# Editing a minibinder against a helix-turn-helix protein

The target is a helix-turn-helix domain-containing protein from Alphaproteobacteria.

Target sequence: MIEEIRIAGSRSPTRIDQMVGEKIRELRTAQNFTLSELGQELGISHQQLQKYETGTNRLSAGMLASVARVLRVPISELFQDAEAGTPDKRDPVTEARARCHTLVDRTNSVGKLETMAKVLRALSTD

Starting binder sequence: SNDDDIRRYRAVLRVEDEKGNVRIYYVEISINKKTGDIEILVTKGMPSPVKNIIVFAALALREEDYDLFELGIASLKEVPGLKVEIIFEEVN

All structures and binding effects described here are computed, and only experiments could confirm them.

Step 1. Changing the binder's Asp37 to Lys, Leu41 to His and Asn52 to Val gives a far poorer predicted binder. The starting design therefore remains the reference, the best design so far and the one that each step edits. In it, Asp37 hydrogen-bonds to the backbone of target Gly9, Leu41 rests on target Ile2 and Glu4, and Asn52 hydrogen-bonds to the backbone of target Ser76. The edits reverse a charge, make a nonpolar contact polar and remove an amide, and with no reliable model of the new complex, any of these could be responsible.

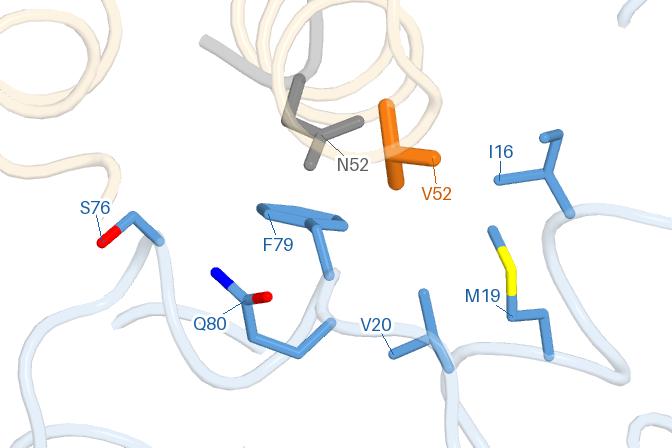
Binder Asn52 to Val, with the old side chain in gray, the new one in orange and target residues, including Ser76, Phe79 and Gln80, in blue. The close-ups each come from a single predicted structure, whose polar contacts are dashed; the text goes by what most predictions agree on, which may be fewer bonds.

Step 2. With Ile53 to Pro and Gly72 to Ile, computed binding goes up sharply, and this variant becomes the reference. Binder Ile53 lies against target Ser76 and Gly72 has no steady partner, whereas both new residues meet target Phe79. The binder also shifts: its Pro49 and Asn52 reach target Gln80, and its Phe56 leaves target Ala61 and Ile75 for Ile16. Enclosing the target's Phe79 ring with nonpolar side chains is a plausible source of the gain, though neither edit can be credited alone.

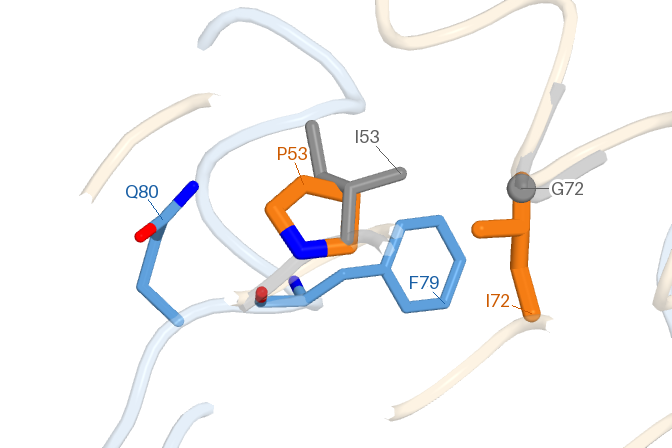
Ile53 to Pro and Gly72 to Ile near target Phe79 and Gln80, with the old binder laid onto the new pose.

Step 3. Val42 to Ala with Leu71 to Trp sends computed binding far down. In the reference, binder Val42 pairs its backbone with that of target Glu3, and binder Leu71 fits against target Ala61, Leu64 and Ile75. The variant cannot be placed with confidence. Alanine could keep the backbone bond but favors strands less than valine, and tryptophan may be too large for the hydrophobic patch.

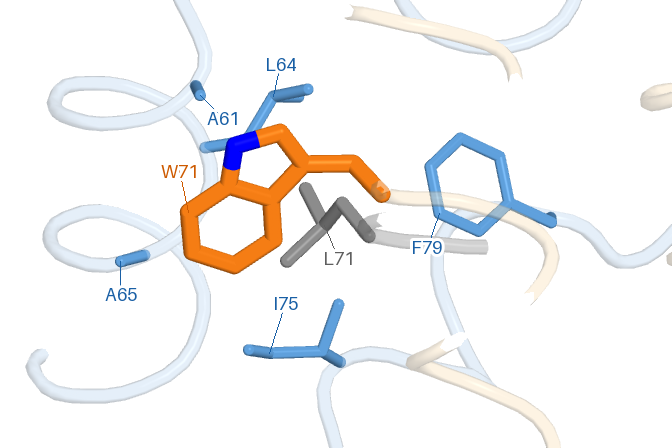
Leu71 to Trp, shown with target Ala61, Leu64, Ile75 and Phe79.

Step 4. The design carrying Asp65 to Ile and Ser75 to Glu is a much poorer predicted binder. Binder Asp65 forms a salt bridge with target Arg58, which isoleucine cannot make. Binder Ser75 sits against target Ile75, Ser76 and Phe79, where a longer, charged side chain might be hard to bury. Both explanations are inferences, since the variant's position on the target is uncertain.

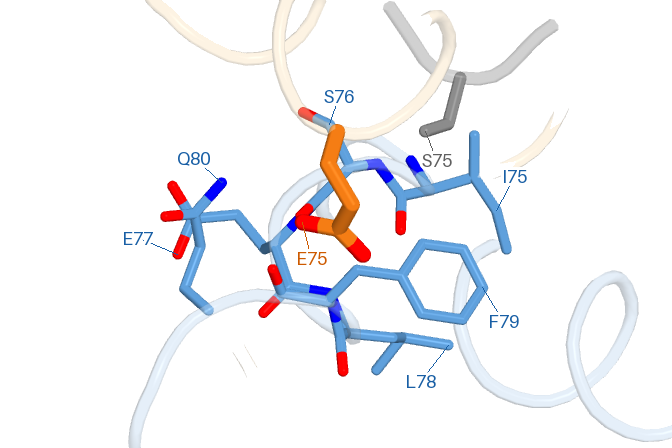
Ser75 to Glu near target Ile75, Ser76 and Phe79, with the variant overlaid on the reference pose.

Step 5. Glu39 to Asp leaves computed binding about the same, and the edit is not kept. On the binder's third strand, Glu39 forms a salt bridge with target Arg6 while lying close to the like-charged target Glu4. The shorter aspartate stays beside Glu4 but loses the bridge, which suggests that this charge pair contributes little.

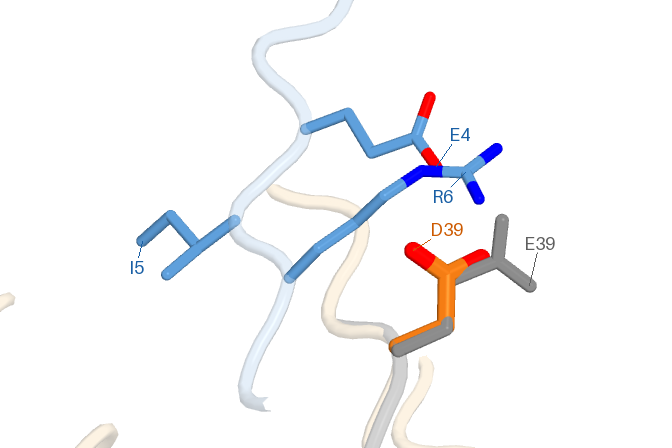
Glu39 to Asp, shown with target Glu4, Ile5 and Arg6.

Step 6. After Asn52 to Ser, predicted binding is essentially unchanged, so the reference stands. Asn52, in the binder's first helix, hydrogen-bonds to target Gln80. Serine still touches Gln80 but bonds to the backbone of target Phe79, so one small polar side chain appears able to stand in for another here.

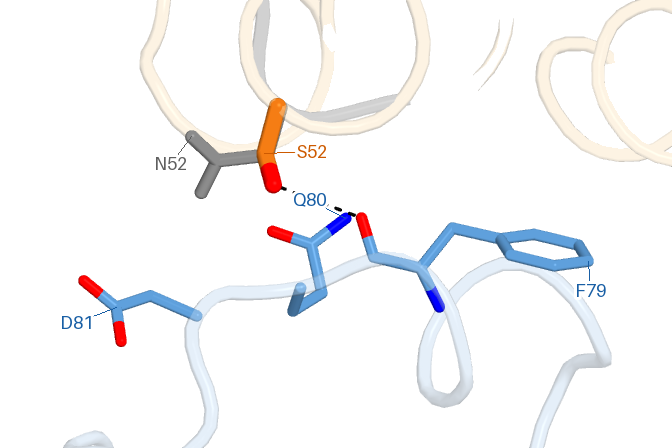
Asn52 to Ser beside target Phe79, Gln80 and Asp81.

Step 7. Together, Phe56 to Pro, Leu59 to Phe and Leu71 to Arg make a far poorer predicted binder. All three original residues cover hydrophobic surface: Phe56 lies on target Ile16, Met19, Val20 and Phe79, Leu59 on target Ile7 and Ile16, and Leu71 on the patch around target Leu64. No dependable arrangement emerges for the variant. Proline may distort the binder's first helix, phenylalanine may crowd its neighbors, and arginine would bring charge to a nonpolar site.

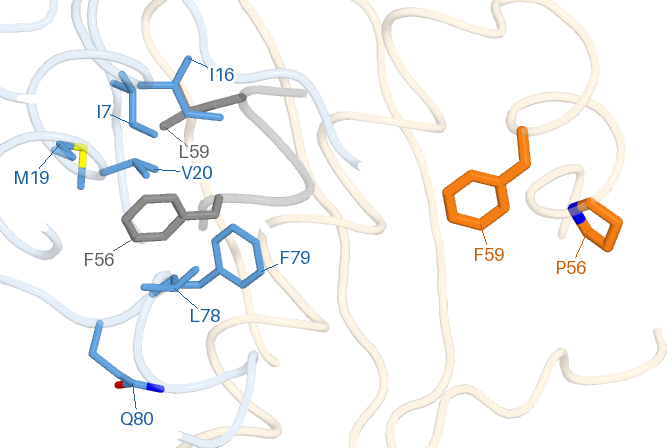
Phe56 to Pro and Leu59 to Phe, overlaid on the reference pose, with target Ile7, Ile16, Met19, Val20 and Phe79.

Step 8. When Lys44 to Ala is paired with Phe56 to Asn, computed binding drops steeply. Binder Lys44 touches target Met1 and bonds to it through the backbone, a bond that alanine could in principle keep. Asparagine would cover much less of the surface around target Ile16 and Phe79 than phenylalanine does. That is a plausible cost, but the edits are not separated and the new contacts are unclear.

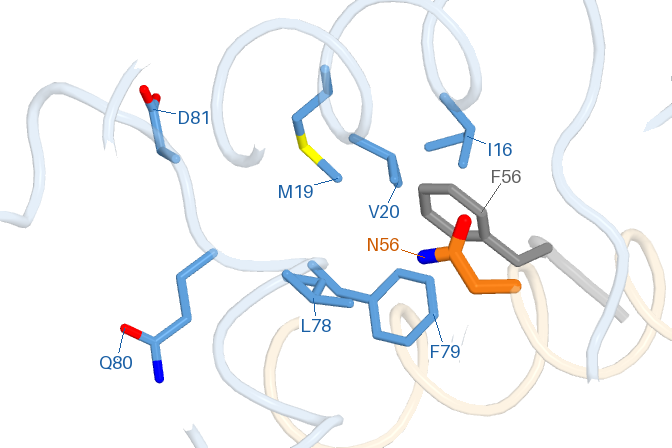
Phe56 to Asn among target Ile16, Met19, Val20 and Phe79.

Step 9. Gly36 to Gln, Ile72 to Tyr and Pro80 to Leu yield a much poorer predicted binder. In the reference, binder Gly36 only grazes target Ile7, Ala8 and Gly9, Ile72 meets target Phe79, and Pro80 rests on target Pro74. Every replacement is larger, so crowding is possible, but the modelled complex is too uncertain to show where.

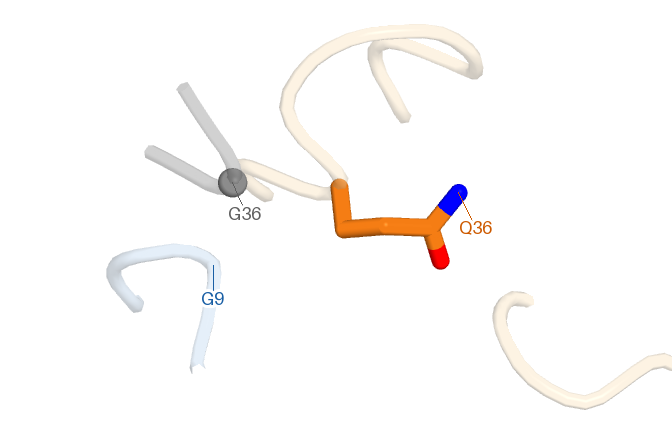
Gly36 to Gln, shown with target Gly9.

Step 10. With Glu39 to Leu and Asp65 to Glu, computed binding goes down a long way. The original binder residues form salt bridges with target Arg6 and Arg58, respectively, and the variant has no trustworthy placement. Step 5 suggests that the Arg6 bridge is dispensable, so the cause may be leucine's nonpolar character among charged neighbors, the extra length at binder position 65, or both.

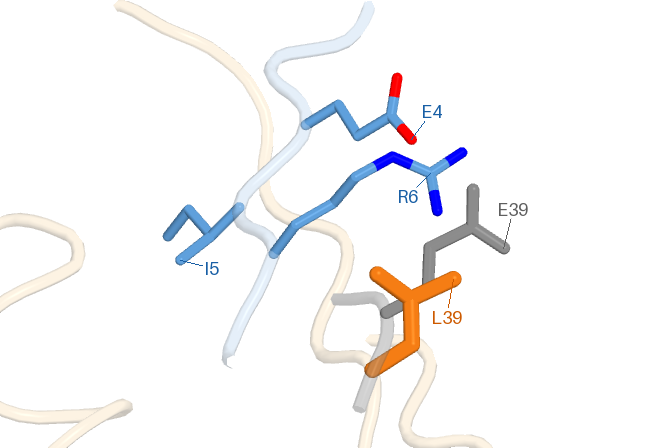
Glu39 to Leu near target Glu4, Ile5 and Arg6, with the variant superimposed on the reference pose.

Step 11. Combining Gly36 to Ala and Glu63 to Ile produces a far poorer predicted binder. The contacts do not explain this: binder Gly36 hardly reaches the target, Glu63 simply leans on target Pro13, and the variant's contacts cannot be assigned. Step 9 also replaces Gly36, which hints that glycine's backbone freedom matters, but neither step isolates it.

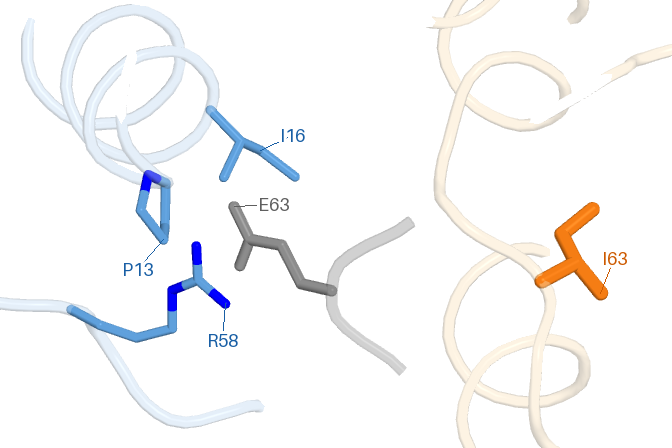
Glu63 to Ile, laid onto the reference pose, with target Pro13, Ile16 and Arg58.

Step 12. Pro49 to Thr, Lys51 to His and Leu71 to Val bring computed binding down. Threonine preserves the backbone hydrogen bond to target Gln80. Histidine still touches target Ile5 but gives up lysine's salt bridge with target Glu3, while the shorter valine contacts target Ala61 and Phe79 without reaching Leu64 or Ile75. Binder Arg62 also loses its bond to the backbone of target Ala8, so both polar and hydrophobic losses may contribute.

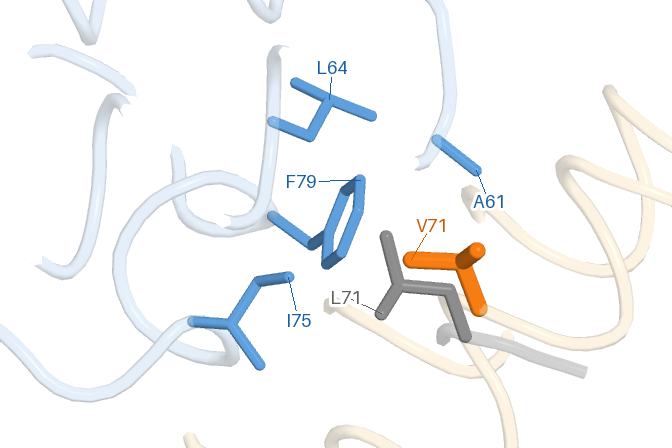
Leu71 to Val beside target Ala61, Leu64, Ile75 and Phe79.

Step 13. The variant with Asp67 to Leu and Leu68 to Trp is a much poorer predicted binder. Both positions lie in the binder's second helix, where Asp67 brushes target Ala61 and Leu68 sits against target Phe79. Tryptophan may overfill the space beside that ring, although there is no convincing model of the complex to check this against.

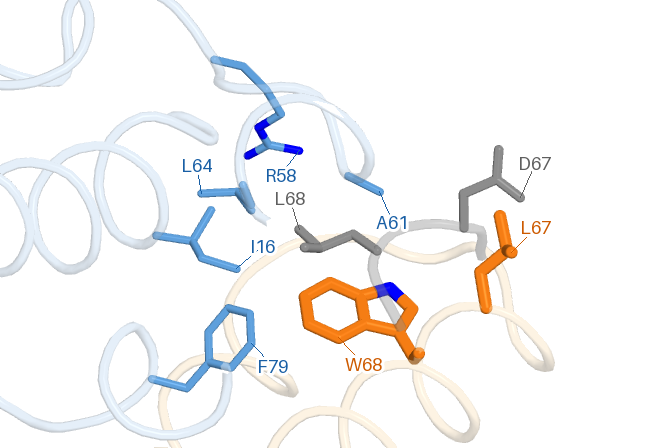
Leu68 to Trp and Asp67 to Leu, overlaid on the reference pose, with target Ile16, Arg58, Ala61 and Phe79.

Step 14. Glu63 to Asp gives a better predicted binder, which becomes the reference. Where glutamate leans on target Pro13, aspartate forms a salt bridge with target Arg58, already a partner of binder Asp65. Because the edit is made alone, the gain belongs to it. The charge is unchanged, so the likely reason is that the shorter side chain holds its carboxylate where the arginine can use it.

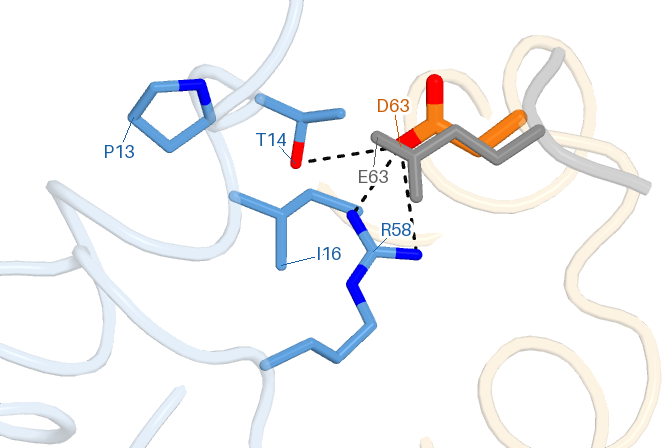
Glu63 to Asp, shown with target Pro13, Thr14, Ile16 and Arg58.

Step 15. After Ile38 to Val, Lys51 to Asn and Glu78 to Leu, computed binding falls sharply. Valine keeps the backbone pairing with target Ile7 but no longer nestles against it. Asparagine loses the salt bridge to target Glu3 and scarcely reaches Ile5. Leucine has a backbone bond to target Ser76 but lacks glutamate's bond to the backbone of target Ile75. Further away, binder Arg62 lets go of target Ala8, and Asp63 and Asp65 lose their bridges to target Arg58, suggesting a disturbance that spreads beyond the edited sites.

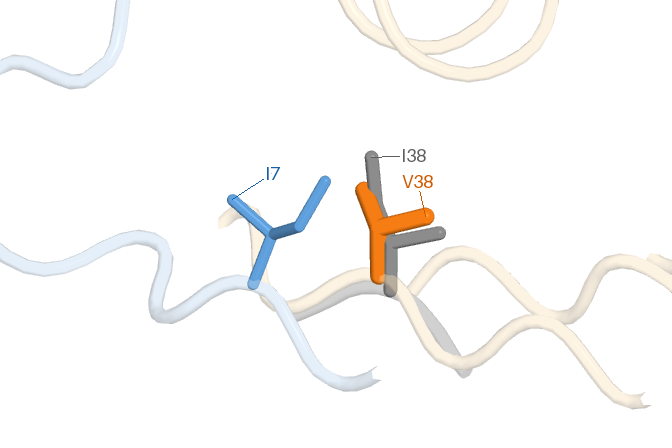
Ile38 to Val next to target Ile7.

Step 16. Phe56 to Tyr makes a poorer predicted binder. The ring stays on target Ile16, Val20 and Phe79, but trades Met19 and Gln80 for Asp17 and Arg58. Binder Pro49 and Asn52 lose their hydrogen bonds to target Gln80, and Asn52 turns to target Ile16, Met19 and the backbone of Phe79. Accommodating the added hydroxyl seems to rearrange this region at a net cost.

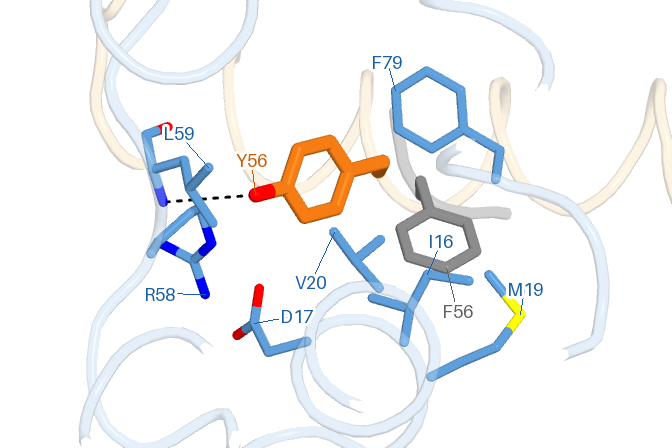
Phe56 to Tyr among target Ile16, Asp17, Val20, Arg58 and Phe79.

Step 17. With Glu39 to Arg and Pro49 to Asp, computed binding holds roughly level, and neither edit is carried forward. Arginine still touches target Glu4 but now places a like charge near target Arg6, so the reversal may just exchange one repulsion for another. Binder position 49 bonds to target Gln80 through the backbone, which probably explains why that contact survives with proline, threonine or aspartate.

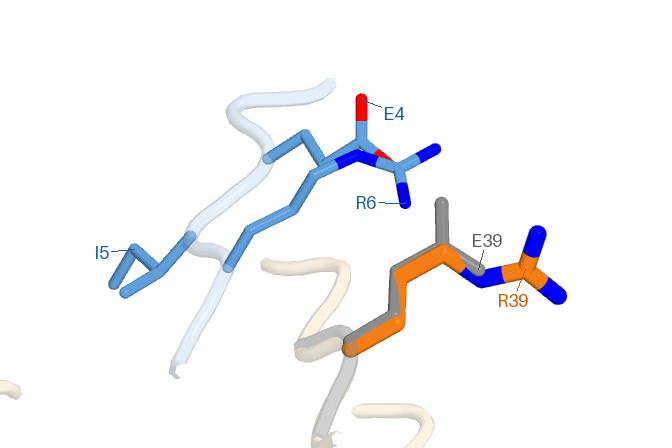
Glu39 to Arg beside target Glu4, Ile5 and Arg6.

Step 18. Glu39 to Asp, Pro53 to Ile and Phe56 to His together give a better predicted binder, and all three are kept. Aspartate again drops the bridge to target Arg6, and the restored Ile53 only skims target Ser76, Phe79 and Gln80. Histidine covers less surface than phenylalanine, but stays on target Ile16 and Phe79 and adds a hydrogen bond to the latter's backbone. Binder Val55 and Glu78 gain packing against target Ile5 and Ile75, respectively. Since Glu39 to Asp is neutral alone, the new hydrogen bond or the removal of proline from the helix may be responsible, but this step cannot separate them.

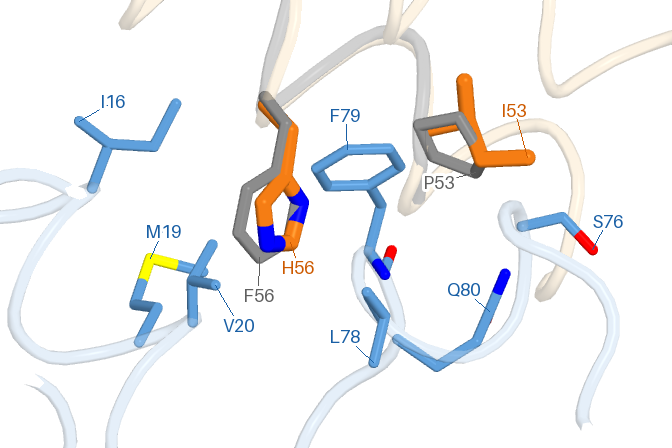
Phe56 to His and Pro53 to Ile, shown with target Ile16, Ser76, Phe79 and Gln80.

The design from step 18 is the best overall, a far better predicted binder than the start, with a confidently modelled interface. It carries Glu39 to Asp, Phe56 to His, Glu63 to Asp and Gly72 to Ile, while position 53 is back to isoleucine.

Final binder sequence: SNDDDIRRYRAVLRVEDEKGNVRIYYVEISINKKTGDIDILVTKGMPSPVKNIIVHAALALRDEDYDLFELIIASLKEVPGLKVEIIFEEVN

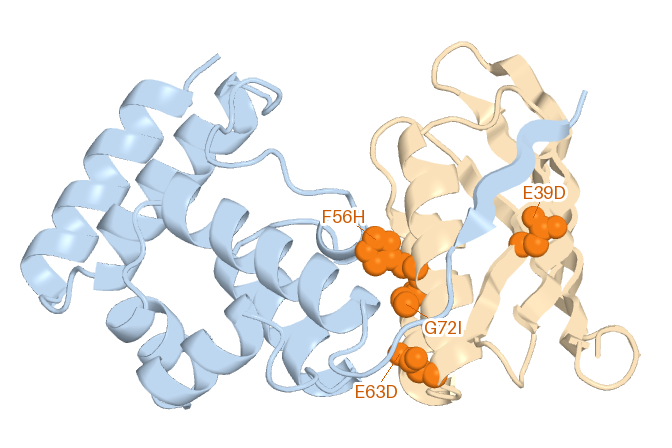
The final complex, with the target in pale blue, the binder in pale orange and the side chains that differ from the start as orange spheres.

Against this target, the predictions favor a binder that pairs its backbone with the target's N-terminal strand, here through Ile38, Ile40, Val42 and Lys44. They also favor nonpolar side chains of moderate size on the target's helices: binder Leu68, Leu71 and Ile72 around target Phe79, and Leu59 against target Ile16. Binder position 56 suits phenylalanine or, alongside the other final edits, histidine, while tyrosine does worse than phenylalanine. The favored charges are binder Lys51 opposite target Glu3 and aspartates at binder positions 63 and 65 opposite target Arg58, with the clearest evidence for Asp63.

Binder positions 39, 49 and 52 tolerate some polar substitutions. The predictions argue against tryptophan at binder position 68 or 71, charge at 71 or 75, loss of the aromatic ring at 56 and replacement of Gly36, though each of these cautions rests on edits made in combination.